The target is the ribosome silencing factor from Vampirovibrio.

Target sequence: MTQTPQNTMSAFELAVLAANLAEAKKASETLVLDTGKVSYLADYFVICTGDSPAQIRTIADEIDKAFRKHGQVRIGSELDKTYRWCLLDYGDVVIHVMHRNEREFYQLENFWSHANVVAPEKWLNRSLPEAS

Starting nanobody sequence: QVKLQESGGGLVQPGGSLRLSCASSVPISSINVMGWYRQAPGKQRELVAGIILRRTIVYADSVKGRFTISRDDAKNTVFLQMNSLTTEDTAVYYCNAKDSPNDEFKEYWGQGTQVTVSS

Co-folded model of the target and the binder:
């Protein structure tokens, strides 16, 4: 037995998938950062905002479900003690789903101030490869 | 109240190594963001390294490949391993923690530890 599930999507396409799924679940202030693969171990970060723990959980669950459908294995996840900040780690793509208040306090994007922001016109409604 | 205590600073020659420790008075597993900042004389305090939500690690460009941040939850301690030091790494190094328990936004600083790189 030599065949494993194939990943047919690039890190960029996975980031685009996550961003669009978040928007479909009414996330706001969705940000896609191209951080370049260096000692950080991720190529893209997706940061989005929800307005309740329930919405944050729904966004995270939909992203994880879709990523599994495309052969992605989650290598880690975290949930803060107030359930207002969920992190999904897929290696090349890391997703942060944050409550609006935490988003404003932590300002995570400032940790990657040299990263390139992927403009919304490059990811919103972009066609993606089908799962094989 | 969270209290942070840095240790491990000192005088070292260029090319040398130091390991900084930041002991926390509370479990570090309960703190959302921890990290190291530094401030050289006449300069602004700058991020050196951070651990975000116990998992995502970030480094300043100037220290990538030379410094490693890590954590030991059992000891409630965050470490900064500093290798290949240069005179430009001379600064006071501060441990920082950010948390948002119960919608109360809290930031904590240690008192700092001096690192001096000099031949």
């Amino acid at each position: 037995m030599t065949q494993t599930p194939q990943n047919t999507m690039s890190a960029f396409e996975l980031a685009v998938l996550a961003a669009n799924l978040a928007e479909a679940k009414k996330a706001s202030e969705t940000l896609v950062l191209d951080t370049g693969k260096v000692s950080y171990l991720a190529d893209y970060f997706v940061i989005c905002t929800g307005d309740s723990p329930a919405q944050i959980r729904t966004i995270a669950d939909e992203i994880d479900k879709a990523f599994r459908k495309h052969g992605q294995v989650r290598i880690g996840s975290e949930l803060d003690k107030t359930y207002r900040w969920c992190l999904l780690d897929y290696g090349d793509v890391v997703i942060h789903v944050m409550h609006r208040n935490e988003r404003e306090f932590y300002q995570l994007e400032n940790f990657w101030s040299h990263a390139n922001v992927v403009a919304p016109e490059k990811w919103l409604n972009r066609s993606l490869p089908e799962a094989s | 109240q969270v209290k942070l205590q840095e240790s491990g600073g000192g005088l070292v020659q260029p090319g040398g190594s130091l390991r900084l420790s930041c002991a926390s008075s509370v479990p570090i597993s309960s703190i959302n963001v921890m990290g190291w900042y530094r401030q050289a004389p006449g300069k602004q305090r700058e991020l050196v390294a951070g651990i975000i939500l116990r998992r995502t690690i970030v480094y300043a460009d100037s220290v990538k490949g030379r410094f490693t941040i890590s954590r030991d939850d059992a000891k409630n301690t965050v470490f900064l391993q500093m290798n290949s030091l240069t005179t430009e790494d001379t600064a006071v190094y501060y441990c920082n923690a950010k948390d948002s328990p119960n919608d109360e936004f809290k930031e904590y600083w240690g008192q700092g530890t001096q690192v001096t790189v000099s031949s």

Every structure and every effect on binding here is a computational prediction, not a measurement.

The first variant carries S100F in the binder's CDR3, and predicted binding goes down sharply. Serine hydrogen-bonds through its side chain to target E102 and Y106. Phenylalanine keeps the backbone bond to Y106 and spreads over target N101, E102 and F105, but has no hydroxyl to offer. The added packing apparently cannot replace a small polar side chain, and the starting design remains the incumbent.

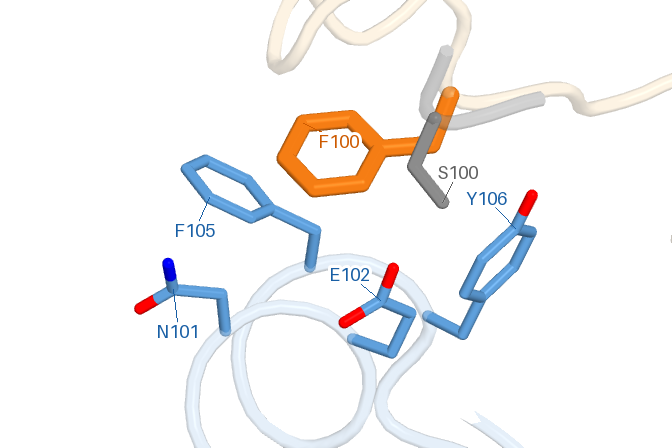
S100F beside target N101, E102, F105 and Y106, with the old side chain in gray, the new one in orange and target residues in blue. These views use one predicted model apiece and draw its polar contacts as dashes; the text goes by what most predictions agree on, which may be fewer bonds.

Relative to the incumbent, R55L in CDR2 leaves the modelled association about the same. Arginine forms a salt bridge with target D89 and a hydrogen bond to the backbone of target I75. Leucine gives these up and lies against target G76, S77, E78 and L87. Nonpolar contact may compensate, since an exposed salt bridge often gains little over contact with water. The swap is not kept.

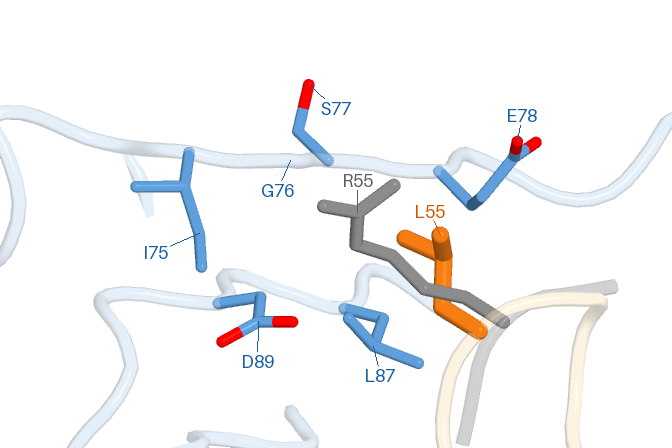
R55L with target I75, G76, S77, E78, L87 and D89.

The bottom line on T56W+K98Q is poorer predicted binding. Threonine 56 touches target F45 and W112, and tryptophan also reaches L41, A42 and V94. Glutamine 98 meets target F105 and Y106 as lysine does, while binder S100 loses its packing against Y106. The indole may be too bulky, though either swap could be responsible. Touching more of the target does not guarantee a better fit.

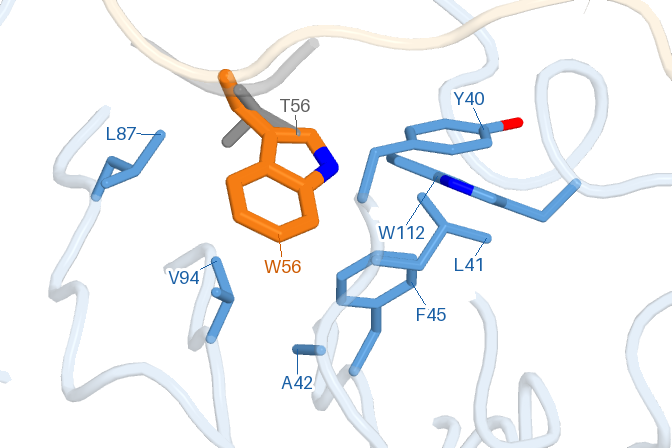
T56W among target L41, A42, F45, V94 and W112.

For the D103A variant, the interface is predicted to bind much as before. This CDR3 aspartate forms a salt bridge with target R84 but also sits near the negative charge of target E102. Alanine hardly reaches either. Losing an attraction and a repulsion together may roughly cancel, and the incumbent keeps D103.

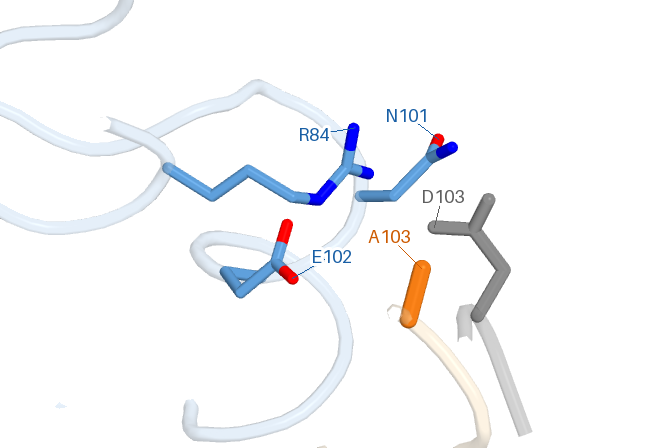
D103A near target R84, N101 and E102.

For K98M+F105H, binding is expected to rise. Methionine 98 rests on target F105 and Y106 just as lysine does, but brings no charge to that aromatic surface. At binder position 105, histidine keeps phenylalanine's contacts with target E102 and F105 and lets go of N101. Binder D103 also no longer sits close to target E102. Any of these changes could help, and neither CDR3 swap is tested alone. Both are carried forward in the new incumbent.

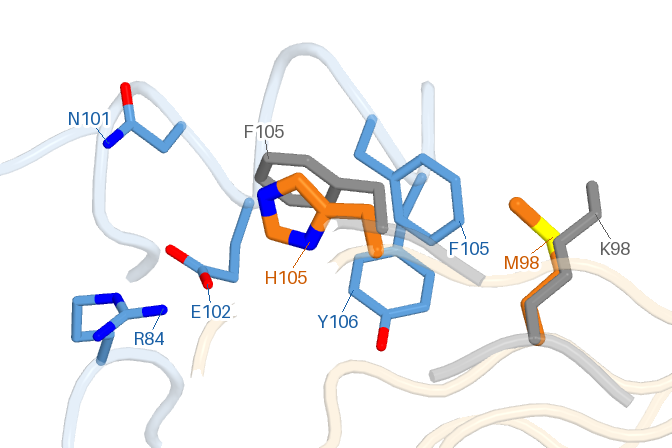
K98M and F105H with target N101, E102, F105 and Y106.

When it comes to L53H, predicted binding gets worse. This CDR2 leucine lies against target E78, D80, W85 and L87, and histidine retains all but D80. A polar ring is probably a poorer partner than leucine for the greasy side chains of W85 and L87. A regained hydrogen bond from binder S100 to target E102 does not rescue the variant, so L53 stays.

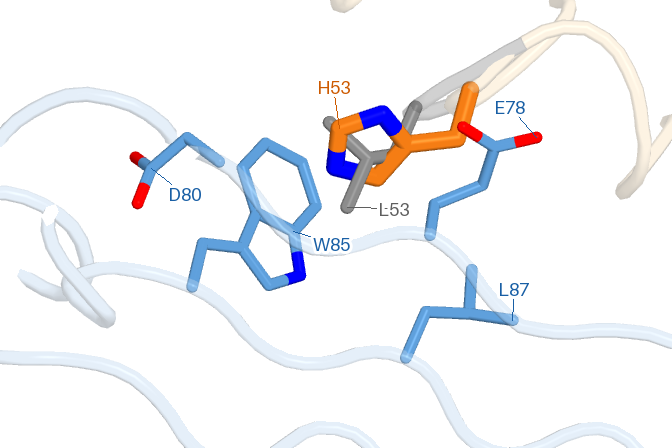
L53H against target E78, D80, W85 and L87.

With N32F+R55N+H105L, computed binding goes down steeply. In the incumbent, N32 in CDR1 hydrogen-bonds to target Y106, R55 pairs with target D89, and H105 touches target E102 and F105. The variant cannot be placed reliably on the target, so there are no new contacts to interpret. Phenylalanine cannot make asparagine's hydrogen bond, but that is only one possible cause among the three discarded swaps.

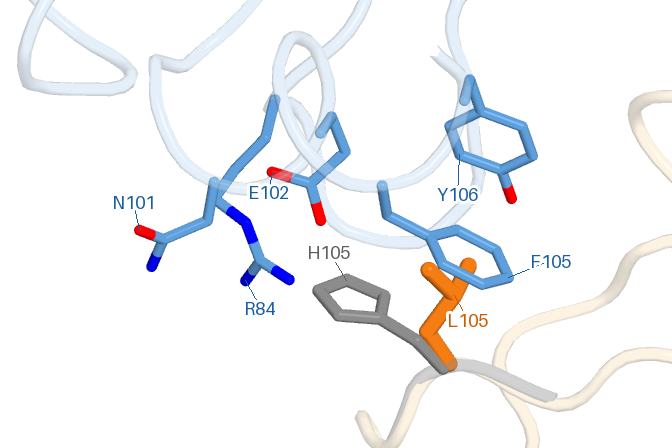
H105L, laid onto the earlier design's pose, near target N101, E102, F105 and Y106.

Relative to the incumbent, R55K+D103E+H105R greatly weakens the predicted association. Lysine 55 preserves the charge yet holds none of arginine's contacts, including the bridge to target D89. Glutamate 103 still pairs with target R84, while arginine 105 trades contact with target E102 for a hydrogen bond to the backbone of N101. Binder S100 also loses its side-chain bond to target Y106. Since leucine is tolerated at 55, lost packing there may matter more than the lost bridge, though the swaps cannot be separated. None is kept.

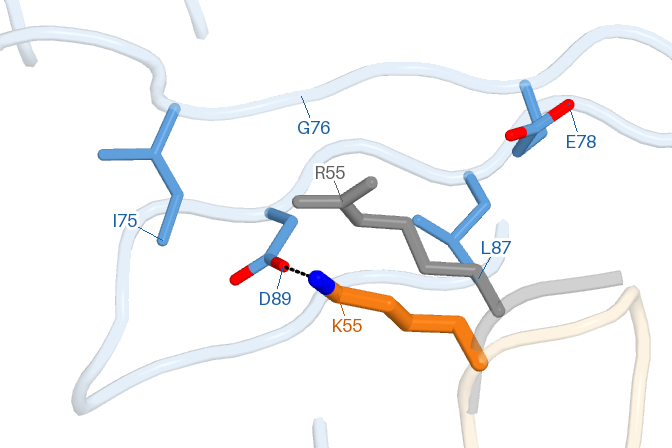
R55K with target I75, G76, E78, L87 and D89.

The verdict on V58A is improved binding in the prediction. Valine and alanine at this CDR2 position both sit on target F111 and W112, so the contacts do not explain the gain. Perhaps the smaller side chain lets the loop settle more comfortably against the rings. Because it comes alone, this swap earns the credit, and it joins the incumbent.

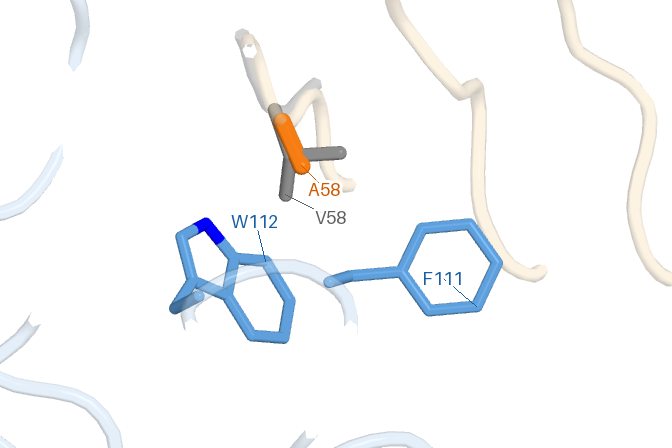
V58A against target F111 and W112.

For V33I+T56I+S100T, the expectation is that binding rises. Isoleucine 33 keeps valine's partners, target W85, Y106 and F111. Isoleucine 56 extends threonine's contacts with target F45 and W112 to L87 and V94, plausibly filling a hydrophobic patch more completely. Threonine 100 preserves serine's side-chain and backbone hydrogen bonds to target Y106 and adds contact with T82. Binder H105 also gains a hydrogen bond to target E102. The individual shares are unknown, and all three swaps enter the incumbent.

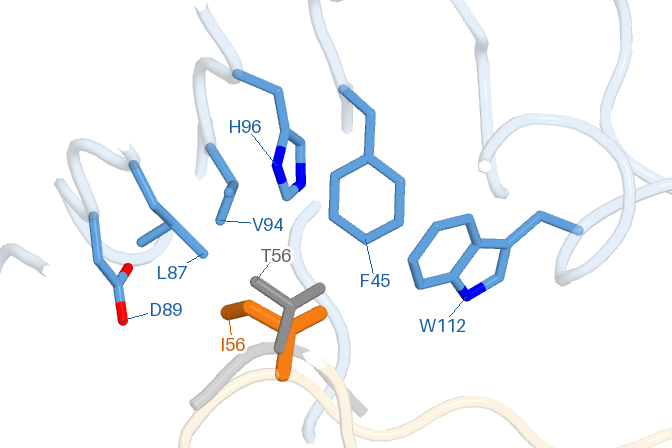
T56I among target F45, L87, V94 and W112.

As for I52N+I56V+A58G, modelled binding gets far worse. In the incumbent, these CDR2 residues together cover target F45, W85, L87, V94, F111 and W112. No dependable arrangement of the complex emerges for the variant, so any explanation rests on chemistry. Each swap removes nonpolar surface, asparagine adds polarity, and glycine may loosen the backbone. The incumbent stands.

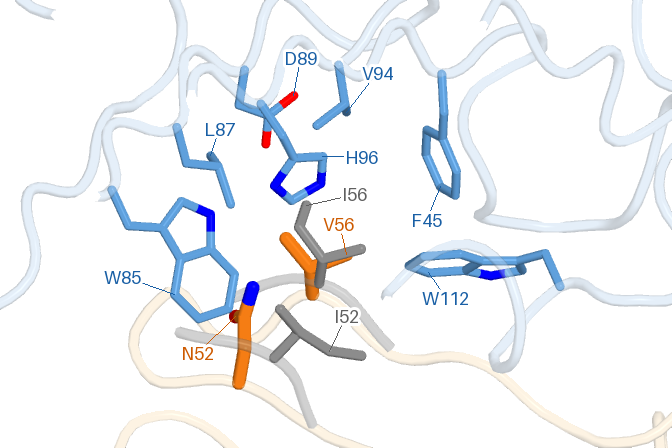
I52N and I56V, laid onto the earlier design's pose, with target F45, W85, L87, V94 and W112.

With I33T+I52V+D103S, predicted binding goes down. Threonine 33 keeps target Y106 and F111 but loses W85. Valine 52 retains isoleucine's aromatic partners and adds target L108, while serine 103 gives up the salt bridge to target R84. Given the earlier tolerance of D103A, the smaller side chains at 33 and 52 seem likelier causes, although the surroundings of D103 have since changed. The variant is set aside.

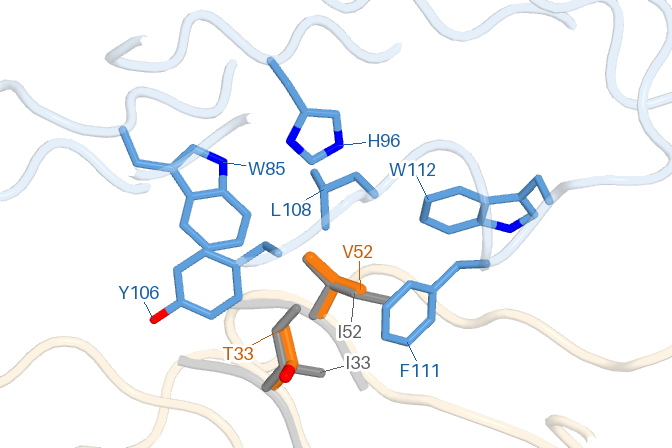
I33T and I52V with target W85, Y106, L108, F111 and W112.

Compared with the incumbent, D99W+T100M weakens the computed association. Aspartate 99 forms a salt bridge with target K81, whereas tryptophan only grazes target F105 and Y106. Methionine 100 behaves much like the earlier phenylalanine, spreading over target N101, E102, F105 and Y106 while losing the side-chain hydrogen bond. This again suggests that the hydroxyl matters, though the lost bridge may contribute. Neither swap is kept.

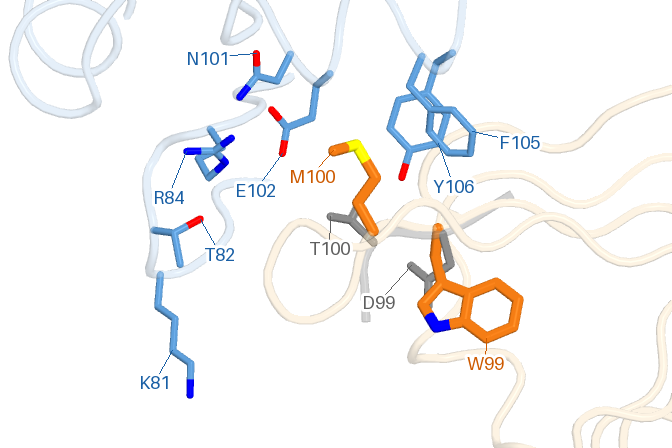
D99W and T100M near target K81, T82, E102, F105 and Y106.

For the I56L+I57F+Y59F variant, the modelled interface binds about as well as before. Leucine 56 keeps target L87, V94 and W112 but loses F45. Binder residue 57, previously in only glancing contact, makes a backbone hydrogen bond to target W112. Phenylalanine 59 meets target Y40, where tyrosine has no consistent partner. These gains and losses may balance, and the incumbent is unchanged.

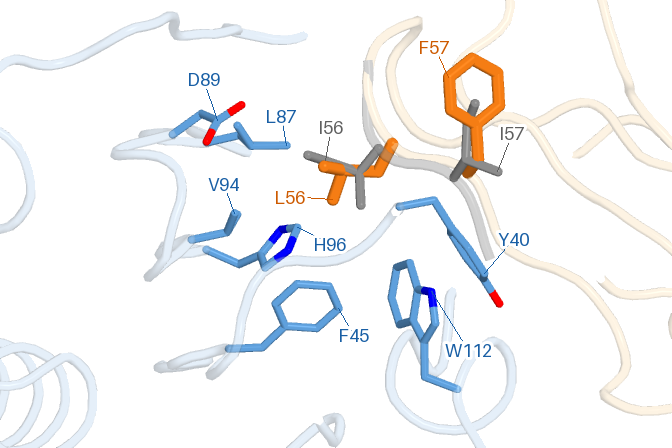
I56L and I57F with target Y40, F45, L87, V94 and W112.

The upshot of R54L+I56Y is poorer predicted binding. Arginine 54 forms a salt bridge with target E78, while leucine finds no lasting contact. Tyrosine 56 keeps isoleucine's hydrophobic partners and adds a hydrogen bond to target D89, but neighboring binder residues L53 and R55 each lose some packing. The missing charge, the larger ring or both may be responsible, and the incumbent stays.

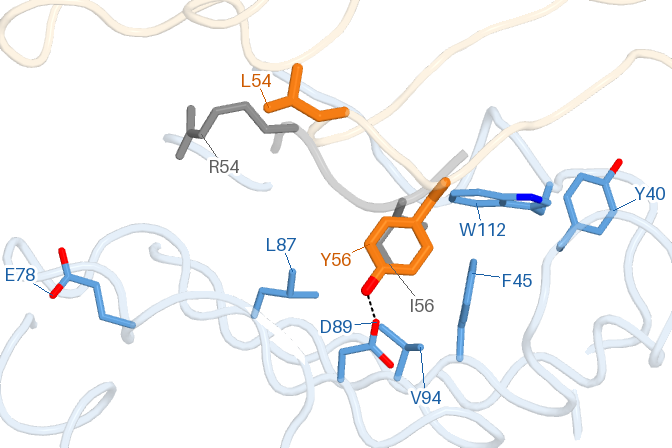
R54L and I56Y with target F45, E78, L87, D89, V94 and W112.

The best design overall carries V33I+T56I+V58A+K98M+S100T+F105H. It is predicted to bind far better than the starting nanobody, and its interface is modelled with confidence.

Final sequence: QVKLQESGGGLVQPGGSLRLSCASSVPISSINIMGWYRQAPGKQRELVAGIILRRIIAYADSVKGRFTISRDDAKNTVFLQMNSLTTEDTAVYYCNAMDTPNDEHKEYWGQGTQVTVSS

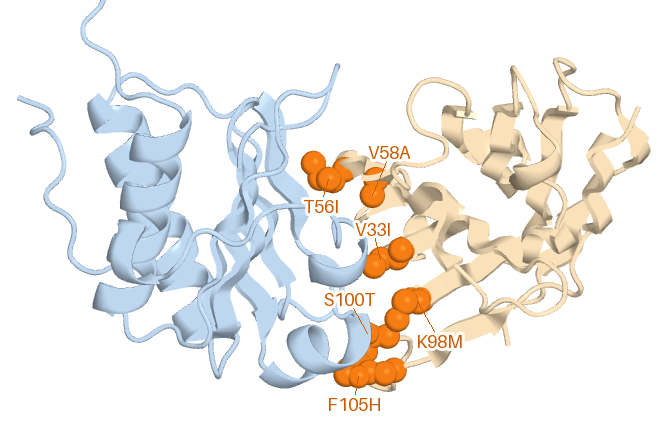
The whole final complex, with the target in pale blue, the binder in pale orange and side chains that differ from the start as orange spheres.

Against this target, the predictions favor a core of well-sized aliphatic side chains. Binder I33, I52, L53 and I56 cover the hydrophobic surface formed by target F45, W85, L87, V94, F111 and W112, and alanine does better than valine at binder position 58. Leucine appears acceptable at 56, while both variants with a large aromatic there fare worse, each alongside another swap. The results also argue against histidine at 53 and against making several core residues smaller or more polar at once.

In CDR3, the predictions favor a small hydroxyl-bearing residue at 100 that hydrogen-bonds to target Y106, with M98 and H105 as a pair against the same helix. Bulky nonpolar residues at 100 are best avoided. Around the core, the favored design pairs binder R54 and R55 with target E78 and D89, binder D99 with target K81, and binder D103 with target R84. Position 55 tolerates leucine and 103 tolerates alanine in the starting design. The bridges from 54 and 99 are safer kept, since the variants that replace those residues, each with a companion swap, are predicted to bind less well.